Client: The target is the PspA-associated domain-containing protein from Candidatus Nitrosocosmicus franklandus.

Target sequence: MNNEIEREFKTVRILGGGQFKIDLDTVKEINQIDNEMVSLLQNNENNETVKKEFDEKIRKIYDKINEKGIKIEFKEITASDIIIPGLDIDLKKARELFKGEGIIDDLY

Starting nanobody, numbered sequentially along the chain: EVQLVESGGGLVQAGESLRLSCAASGSISSALIVGWYRQPPGKQREGVAAIYFGDEIEYAESVKGRFAISKANAKNTVYLQMNSLRPEDTAVYYCKVQIRSRNYWGQGTQVTVSS

A model of the two together, with the target as the first chain:
Amino acid sequence: MNNEIEREFKTVRILGGGQFKIDLDTVKEINQIDNEMVSLLQNNENNETVKKEFDEKIRKIYDKINEKGIKIEFKEITASDIIIPGLDIDLKKARELFKGEGIIDDLY
Amino acid sequence: EVQLVESGGGLVQAGESLRLSCAASGSISSALIVGWYRQPPGKQREGVAAIYFGDEIEYAESVKGRFAISKANAKNTVYLQMNSLRPEDTAVYYCKVQIRSRNYWGQGTQVTVSS
């Protein structure tokens, strides 16, 4: 087992939900969902179906972080590598955040 | 492609106030974080204050009650009001903005607090 895996983690903050360390495989999984969310929001529709689908994808990101992440003490102010918006974000604001590469750098 | 320029640093005596400004060359209204960090002499950079998307604000415990972060989206500017300054607040202060996946840092402004 390689004991030098500290550089294999990224710090992610879920706004309103705490801060976590997640491994690079998990980063790749949520980046794939991030890219799907970018594609979802590029159509011109702002309807309940799009909103539901968006909420399902952001919930999947949230669930993956909670499943795989190691929670970090809330008192720290750190420069998070990744910041995930809260589950209450509306589609208008979501379209501002999920453009281009989305909220996660595709180089991960 | 966002450039950040800090200003407002200087030399002050303990107990005095300073207001830092960070002018962004582009819109910060959709930023996931706008914040201030500092690097004290001989130490690593540490967080001071942040405004997150949705206007949640967080402060380092050491500055709580003394510092106030704010932003003016119409001016693409982030502020740090620093009151009751102490010698341990001496540092280079950096502005940071994250827009989507990109992190942008300013070059820093020196704050020196003499006793």

Consultant: Every structure and binding outcome here is computed, not measured.

Client: Does mutating the binder's tyrosine 52 to glutamate, in CDR2, outperform the starting design?

Consultant: The starting design has no reliably placed complex, so Tyr52's contacts are unknown. The mutant is predicted to underperform, and the start remains the incumbent. Its placement is uncertain too, so contacts cannot explain the decline.

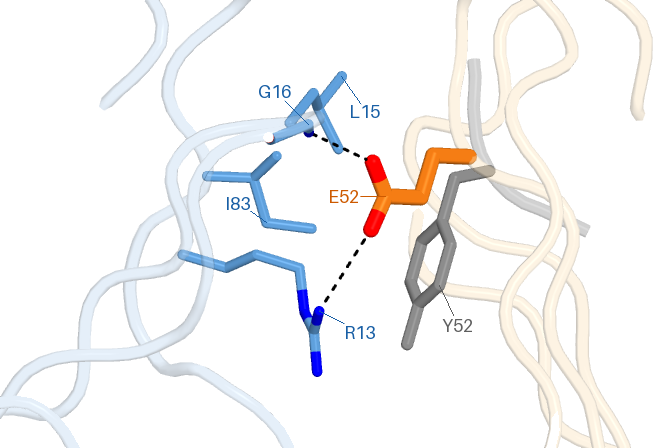
Tyrosine 52 to glutamate, with the old side chain gray, the new one orange, and target Arg13, Leu15, Gly16 and Ile83 blue. These views use one predicted model apiece and draw its polar contacts as dashes; the text counts only contacts that most of the models share.

Client: If we mutate serine 30 to valine in CDR1, should we expect improvement?

Consultant: Ser30 likewise has no contacts we can trust. Yes, improvement is expected, and this becomes the incumbent. The binder now has a defined position, with Val30 against target Glu96. Valine's branched side chain may offer that helix a better packing surface.

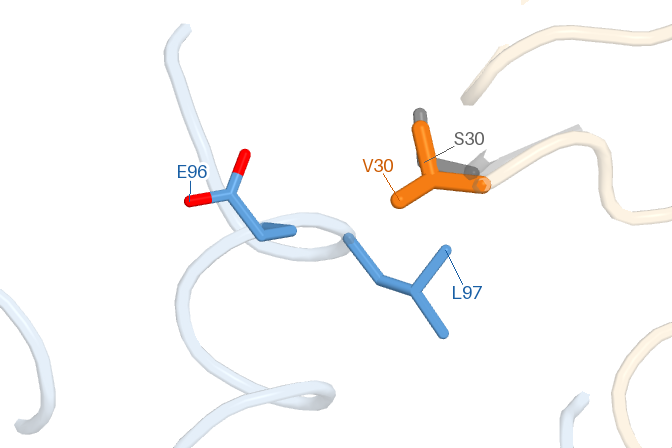
Serine 30 to valine, with target Glu96 and Leu97.

Client: How do you rate phenylalanine 53 to leucine in CDR2?

Consultant: Phe53 rests against target Ile89, Lys93 and Leu97. The mutation is predicted to help and is carried forward. Leu53 keeps target Lys93 and Leu97 but gives up Ile89, so perhaps a smaller hydrophobic side chain fits the helix more comfortably than a ring.

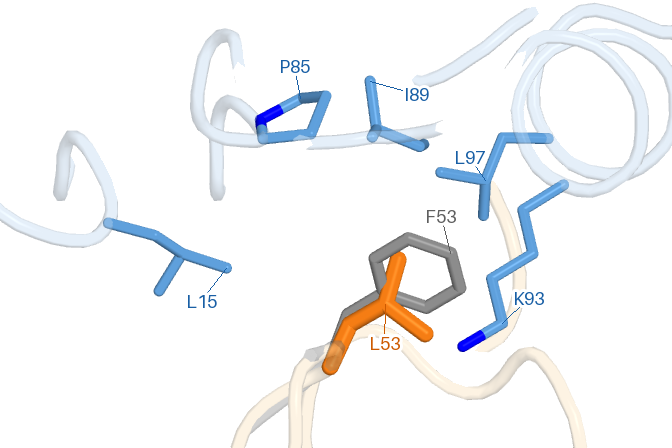
Phenylalanine 53 to leucine, with target Ile89, Lys93 and Leu97.

Client: Describe how glutamine 98 to phenylalanine, in CDR3, compares with the incumbent.

Consultant: Gln98 lies against target Ile83. The mutant is predicted to bind far more weakly, so glutamine stays. No dependable binding arrangement remains. Although isoleucine is a hydrophobic partner, there may be no room beside it for a rigid ring.

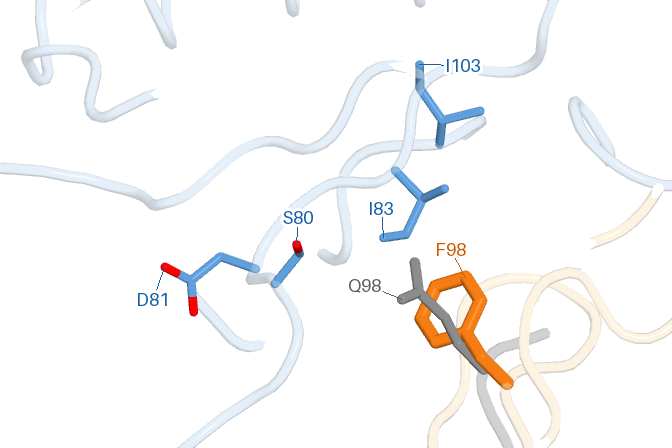
Glutamine 98 to phenylalanine, with target Ser80, Asp81, Ile83 and Ile103.

Client: I only have budget for mutants that improve binding. Does valine 34 to alanine qualify?

Consultant: This CDR1 valine makes no consistent target contact. The mutant qualifies: predicted binding goes up, and it becomes the incumbent. Ala34 makes no consistent contact either, so the interface doesn't explain the gain. A smaller side chain might let the loop settle differently.

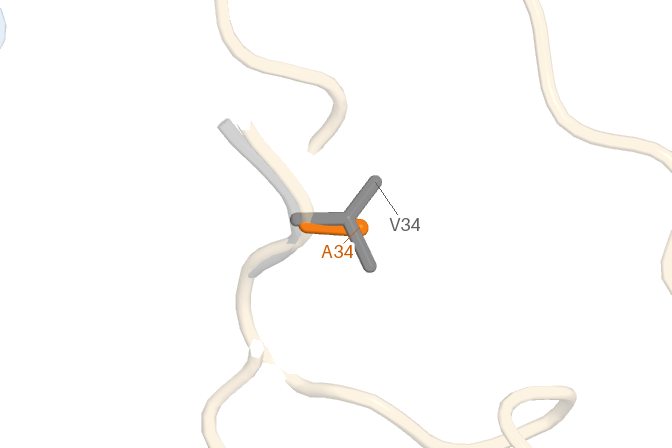
Valine 34 to alanine, with no target residue near enough to draw.

Client: With Ala34 in the binder, does glutamine 98 to phenylalanine outperform the incumbent?

Consultant: Gln98 still leans on target Ile83. No, the mutant is predicted to underperform badly and is dropped. Again it cannot be placed with confidence, suggesting that the ring is a problem with either residue at binder position 34.

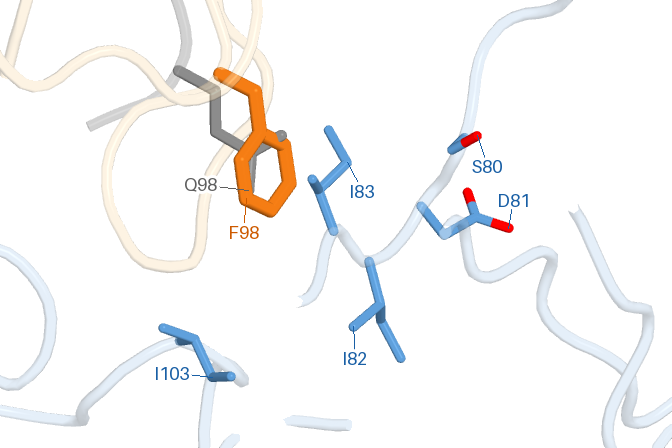
Glutamine 98 to phenylalanine, with target Ser80, Asp81, Ile82, Ile83 and Ile103.

Client: Should we expect a gain from tyrosine 59 to isoleucine in CDR2?

Consultant: Tyr59 only grazes target Ile77. No, expect no meaningful change, so tyrosine stays. Ile59 brushes the same residue just as lightly, and the position is probably too peripheral for this exchange to matter.

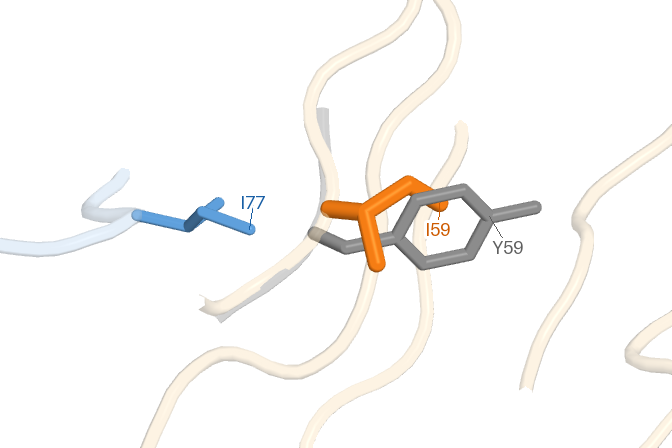
Tyrosine 59 to isoleucine, with target Ile77.

Client: Rate leucine 32 to valine in CDR1: helps, hurts, or neutral?

Consultant: Leu32 nestles among target Ile83, Pro85, Leu97 and Ile103. The mutation hurts predicted binding severely and is set aside. The complex loses its defined arrangement, plausibly because valine is too short to span that hydrophobic patch.

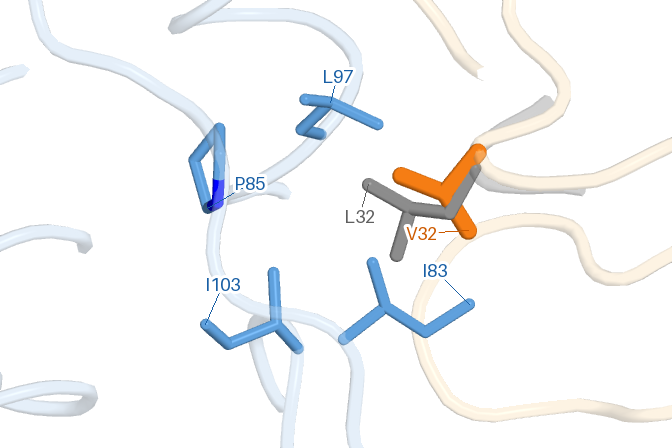
Leucine 32 to valine, with target Ile83, Pro85, Leu97 and Ile103.

Client: How does the neighboring mutation, isoleucine 33 to methionine, compare with the incumbent?

Consultant: Ile33 contacts target Ile83. The mutant is predicted to bind more tightly and takes over as incumbent. Met33 has the same partner, so no new contact accounts for the gain. Its flexible, unbranched chain may simply fit that surface better.

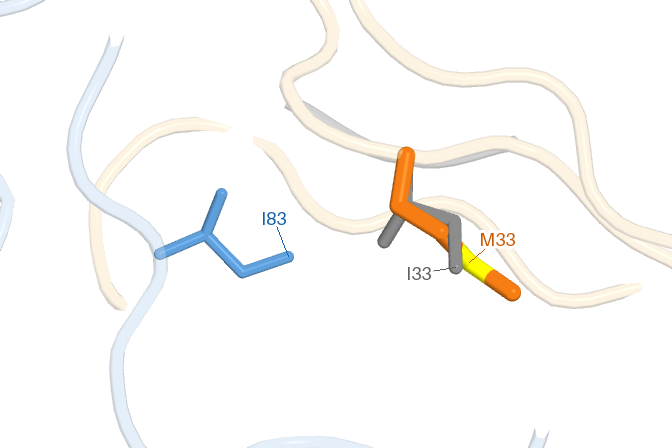
Isoleucine 33 to methionine, with target Ile83.

Client: Does leucine 32 to tyrosine earn a place in my budget?

Consultant: The binder's Leu32 occupies the patch formed by target Ile83, Pro85, Leu97 and Ile103. The mutant doesn't qualify, as predicted binding falls steeply. It has no trustworthy position on the target. Tyrosine probably crowds the patch while bringing a hydroxyl into nonpolar surroundings.

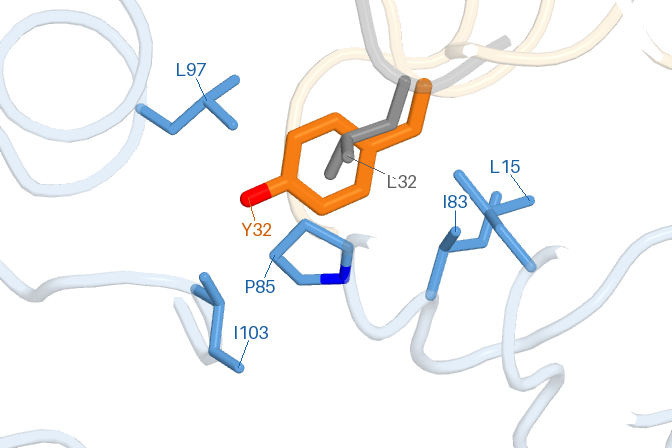
Leucine 32 to tyrosine, with target Leu15, Ile83, Pro85, Leu97 and Ile103.

Client: Does arginine 102 to isoleucine, in CDR3, beat the incumbent?

Consultant: Arg102 forms salt bridges with target Glu101 and Asp105. No, the two designs are predicted to perform alike, and arginine stays. Ile102 has no lasting target contact, which suggests the bridges add little net stability. Charge pairs often gain little where water competes for them.

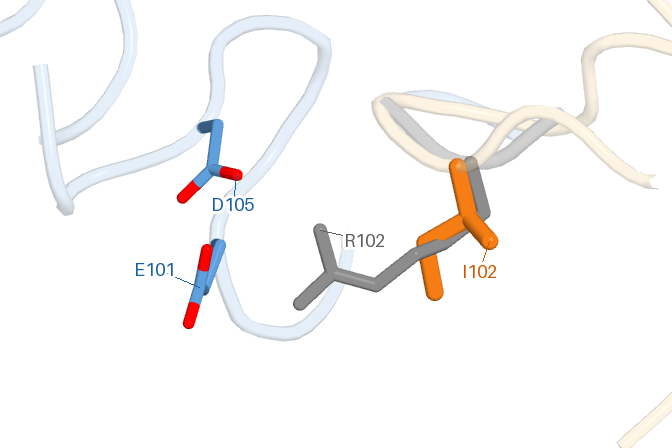
Arginine 102 to isoleucine, with target Glu101 and Asp105.

Client: If we mutate serine 101 to phenylalanine in CDR3, should the binder improve?

Consultant: Ser101 shares a backbone-to-backbone hydrogen bond with target Gly102 and sits against Ile103, Ile104 and Asp105. No, expect a large decline, so serine stays. The binder shifts, and Phe101 meets target Asp34, Ile82, Ile103 and Ile104 without that bond.

Binder Leu32 loses target Ile103, while binder Arg100 trades target Glu96 and Lys99 for Phe98 and a salt bridge to Asp34. Binder Tyr37 also reaches target Ala79. The ring seems to displace the loop, and the new contacts evidently don't compensate.

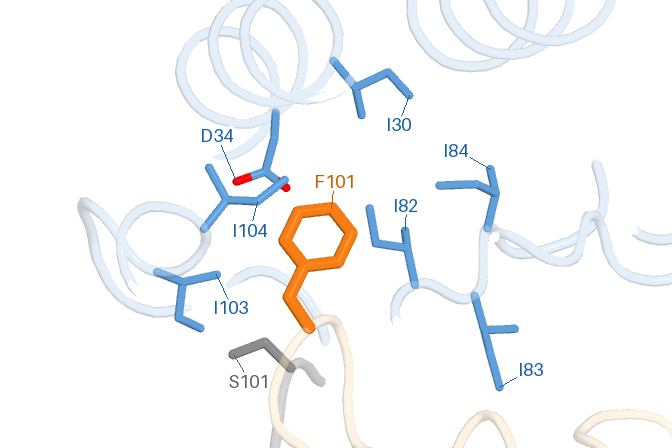
Serine 101 to phenylalanine, with target Asp34, Ile82, Ile103 and Ile104.

Client: Now that the binder carries Met33, how do you rate leucine 32 to valine?

Consultant: Leu32 still touches target Ile83, Pro85, Leu97 and Ile103. The mutation is predicted to hurt, and leucine stays. This time the mutant can be placed: Val32 keeps target Ile83 and Leu97 but misses Pro85 and Ile103, supporting the idea that it lacks reach.

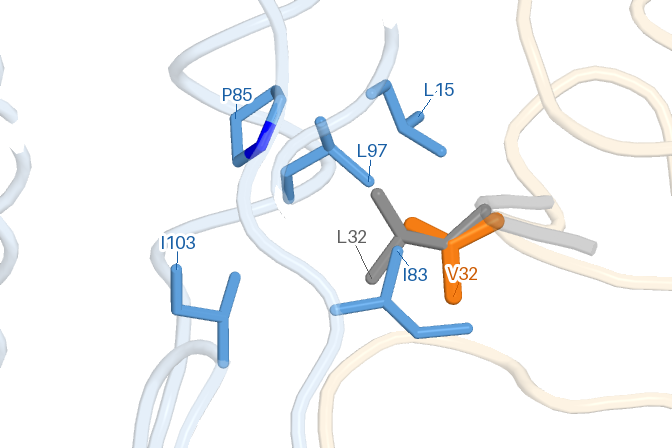
Leucine 32 to valine, with target Leu15, Ile83, Pro85, Leu97 and Ile103.

Client: Describe binding after mutating arginine 102 to histidine.

Consultant: The binder's Arg102 pairs with the negative charges of target Glu101 and Asp105. The mutant is predicted to bind much like the incumbent, which stays. His102 only skims target Asp105, another sign that these salt bridges are dispensable.

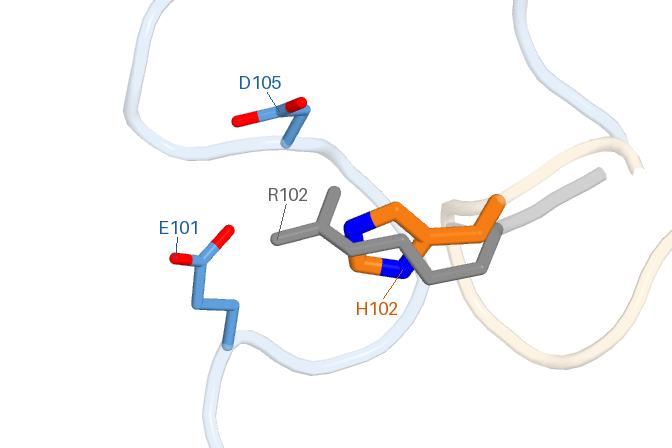
Arginine 102 to histidine, with target Glu101 and Asp105.

Client: Is arginine 100 to leucine, in CDR3, worth my budget?

Consultant: Arg100 hydrogen-bonds to the backbone of target Glu96 and lies along Leu97 and Lys99. The mutant doesn't qualify, because predicted binding drops sharply. Leu100 touches target Leu97, Phe98 and Ile103, and its backbone bonds to that of Ile83.

Binder Leu32 exchanges target Ile103 for Leu15. Binder Gln98 and Ser101 gain hydrogen bonds to the target backbone at Ser80 and Ile103 respectively, but Ser101 loses its packing against target Ile103 and Asp105. Leucine's side chain cannot donate arginine's hydrogen bond, which probably helps hold the loop in a favorable position.

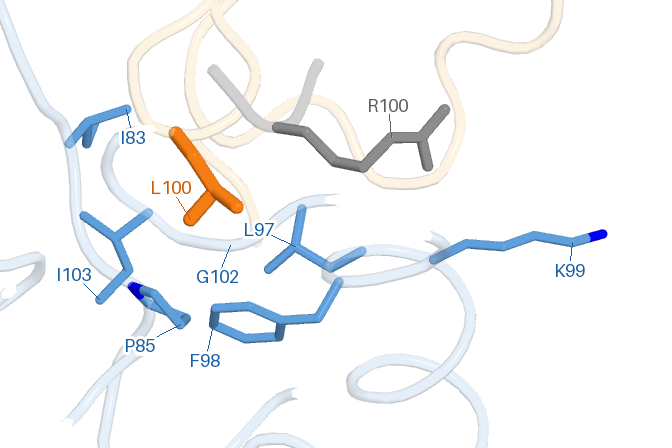
Arginine 100 to leucine, with target Ile83, Leu97, Phe98, Lys99 and Ile103.

Client: Does serine 101 to asparagine outperform the incumbent?

Consultant: The binder's Ser101 has its backbone bond to target Gly102 and rests on Ile103, Ile104 and Asp105. No, they perform alike in the predictions, so serine is retained. Asn101 preserves the packing and hydrogen-bonds to target Glu101 instead. A compact polar residue appears to fit without disturbing the loop.

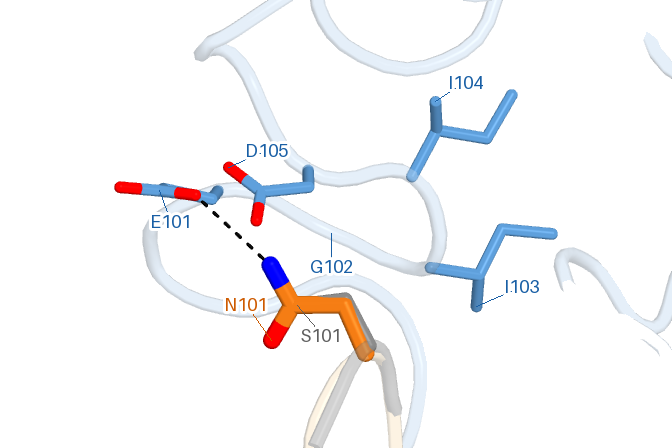
Serine 101 to asparagine, with target Glu101, Gly102, Ile103, Ile104 and Asp105.

Client: Would you expect glutamate 58 to aspartate, in CDR2, to improve the binder?

Consultant: Glu58 forms a salt bridge with target Arg13 and touches Ile77. No, expect no real change, and glutamate stays. Asp58 keeps both interactions, while binder Glu56 gains a hydrogen bond to the backbone of target Gly16. Either length of acid seems able to reach the arginine.

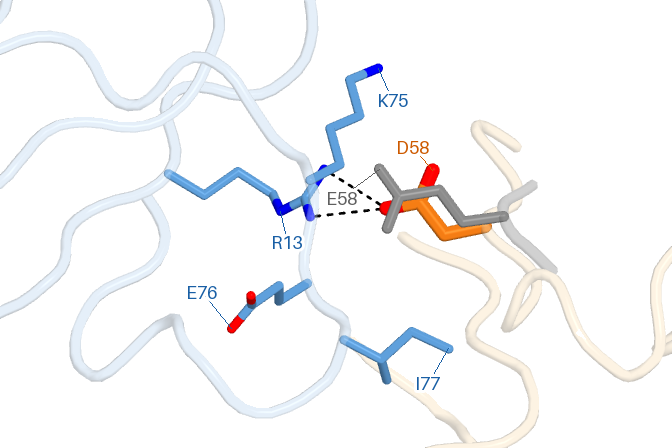
Glutamate 58 to aspartate, with target Arg13 and Ile77.

Client: Does leucine 32 to tryptophan help, hurt, or make no difference?

Consultant: The binder's Leu32 sits amid target Ile83, Pro85, Leu97 and Ile103. The mutation is predicted to hurt greatly and is discarded. No convincing complex emerges. Tryptophan is probably too bulky, and alongside valine and tyrosine it suggests that this patch selects for shape as well as hydrophobicity.

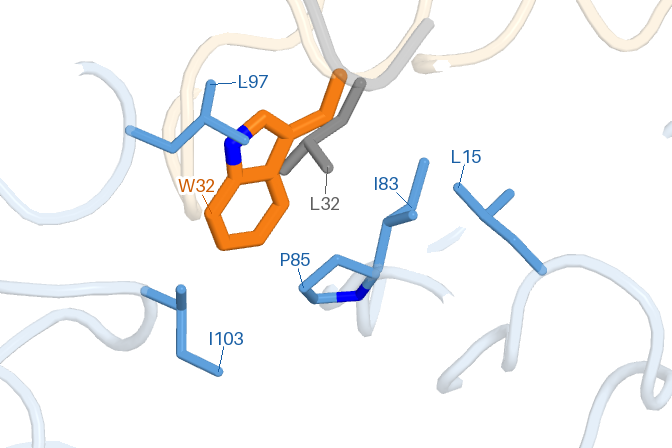
Leucine 32 to tryptophan, with target Leu15, Ile83, Pro85, Leu97 and Ile103.

Client: How does serine 101 to leucine compare with the incumbent?

Consultant: The binder's Ser101 lies along target Ile103, Ile104 and Asp105, its backbone bonded to Gly102. The mutant is predicted to bind far more weakly and is not kept. The binder moves, leaving Leu101 against target Asp34 and Ile104.

Binder Leu32 again loses target Ile103. Binder Arg100 leaves target Glu96 and Lys99 for a salt bridge with Asp34, a bond to Leu97's backbone and contact with Phe98. Since the similarly sized asparagine is tolerated, hydrophobicity or shape probably matters more here than bulk alone.

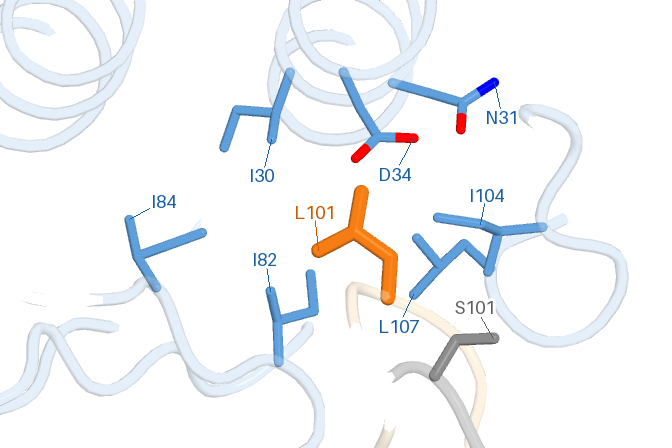
Serine 101 to leucine, with target Asp34, Ile82 and Ile104.

Client: Which design is best overall?

Consultant: The incumbent combining serine 30 to valine, isoleucine 33 to methionine, valine 34 to alanine and phenylalanine 53 to leucine. It is predicted to bind far better than the start, with a confidently modelled interface.

Final sequence: EVQLVESGGGLVQAGESLRLSCAASGSISVALMAGWYRQPPGKQREGVAAIYLGDEIEYAESVKGRFAISKANAKNTVYLQMNSLRPEDTAVYYCKVQIRSRNYWGQGTQVTVSS

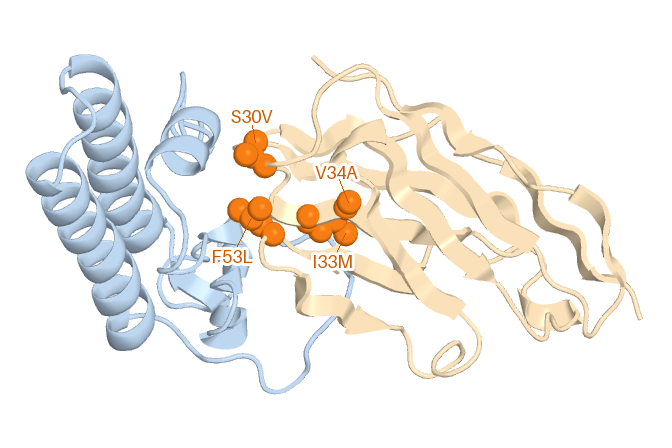
The whole final complex, with the target pale blue, the binder pale orange, and side chains that differ from the start as orange spheres.

Client: What does this target want from a binder?

Consultant: The predictions favor closely fitted, nonaromatic hydrophobic side chains in CDR1. Binder Leu32 fills the patch of target Ile83, Pro85, Leu97 and Ile103, supported by Met33 on target Ile83 and Val30 on target Lys93 and Glu96. They also favor alanine at binder position 34 and leucine at 53, though neither is among the final design's main contacts.

In CDR3, they favor Gln98 against target Ile83, Arg100 bonded to the target backbone at Glu96, and a compact polar residue, serine or asparagine, at 101. In CDR2, Tyr52 hydrogen-bonds to target Arg13 and rests on it and Leu15, while either acid at binder position 58 pairs with that arginine. Binder positions 59 and 102 look tolerant.

The predictions argue against shortening the binder's Leu32 or making it aromatic, and against glutamate at 52, phenylalanine at 98, leucine at 100 or a large hydrophobic residue at 101.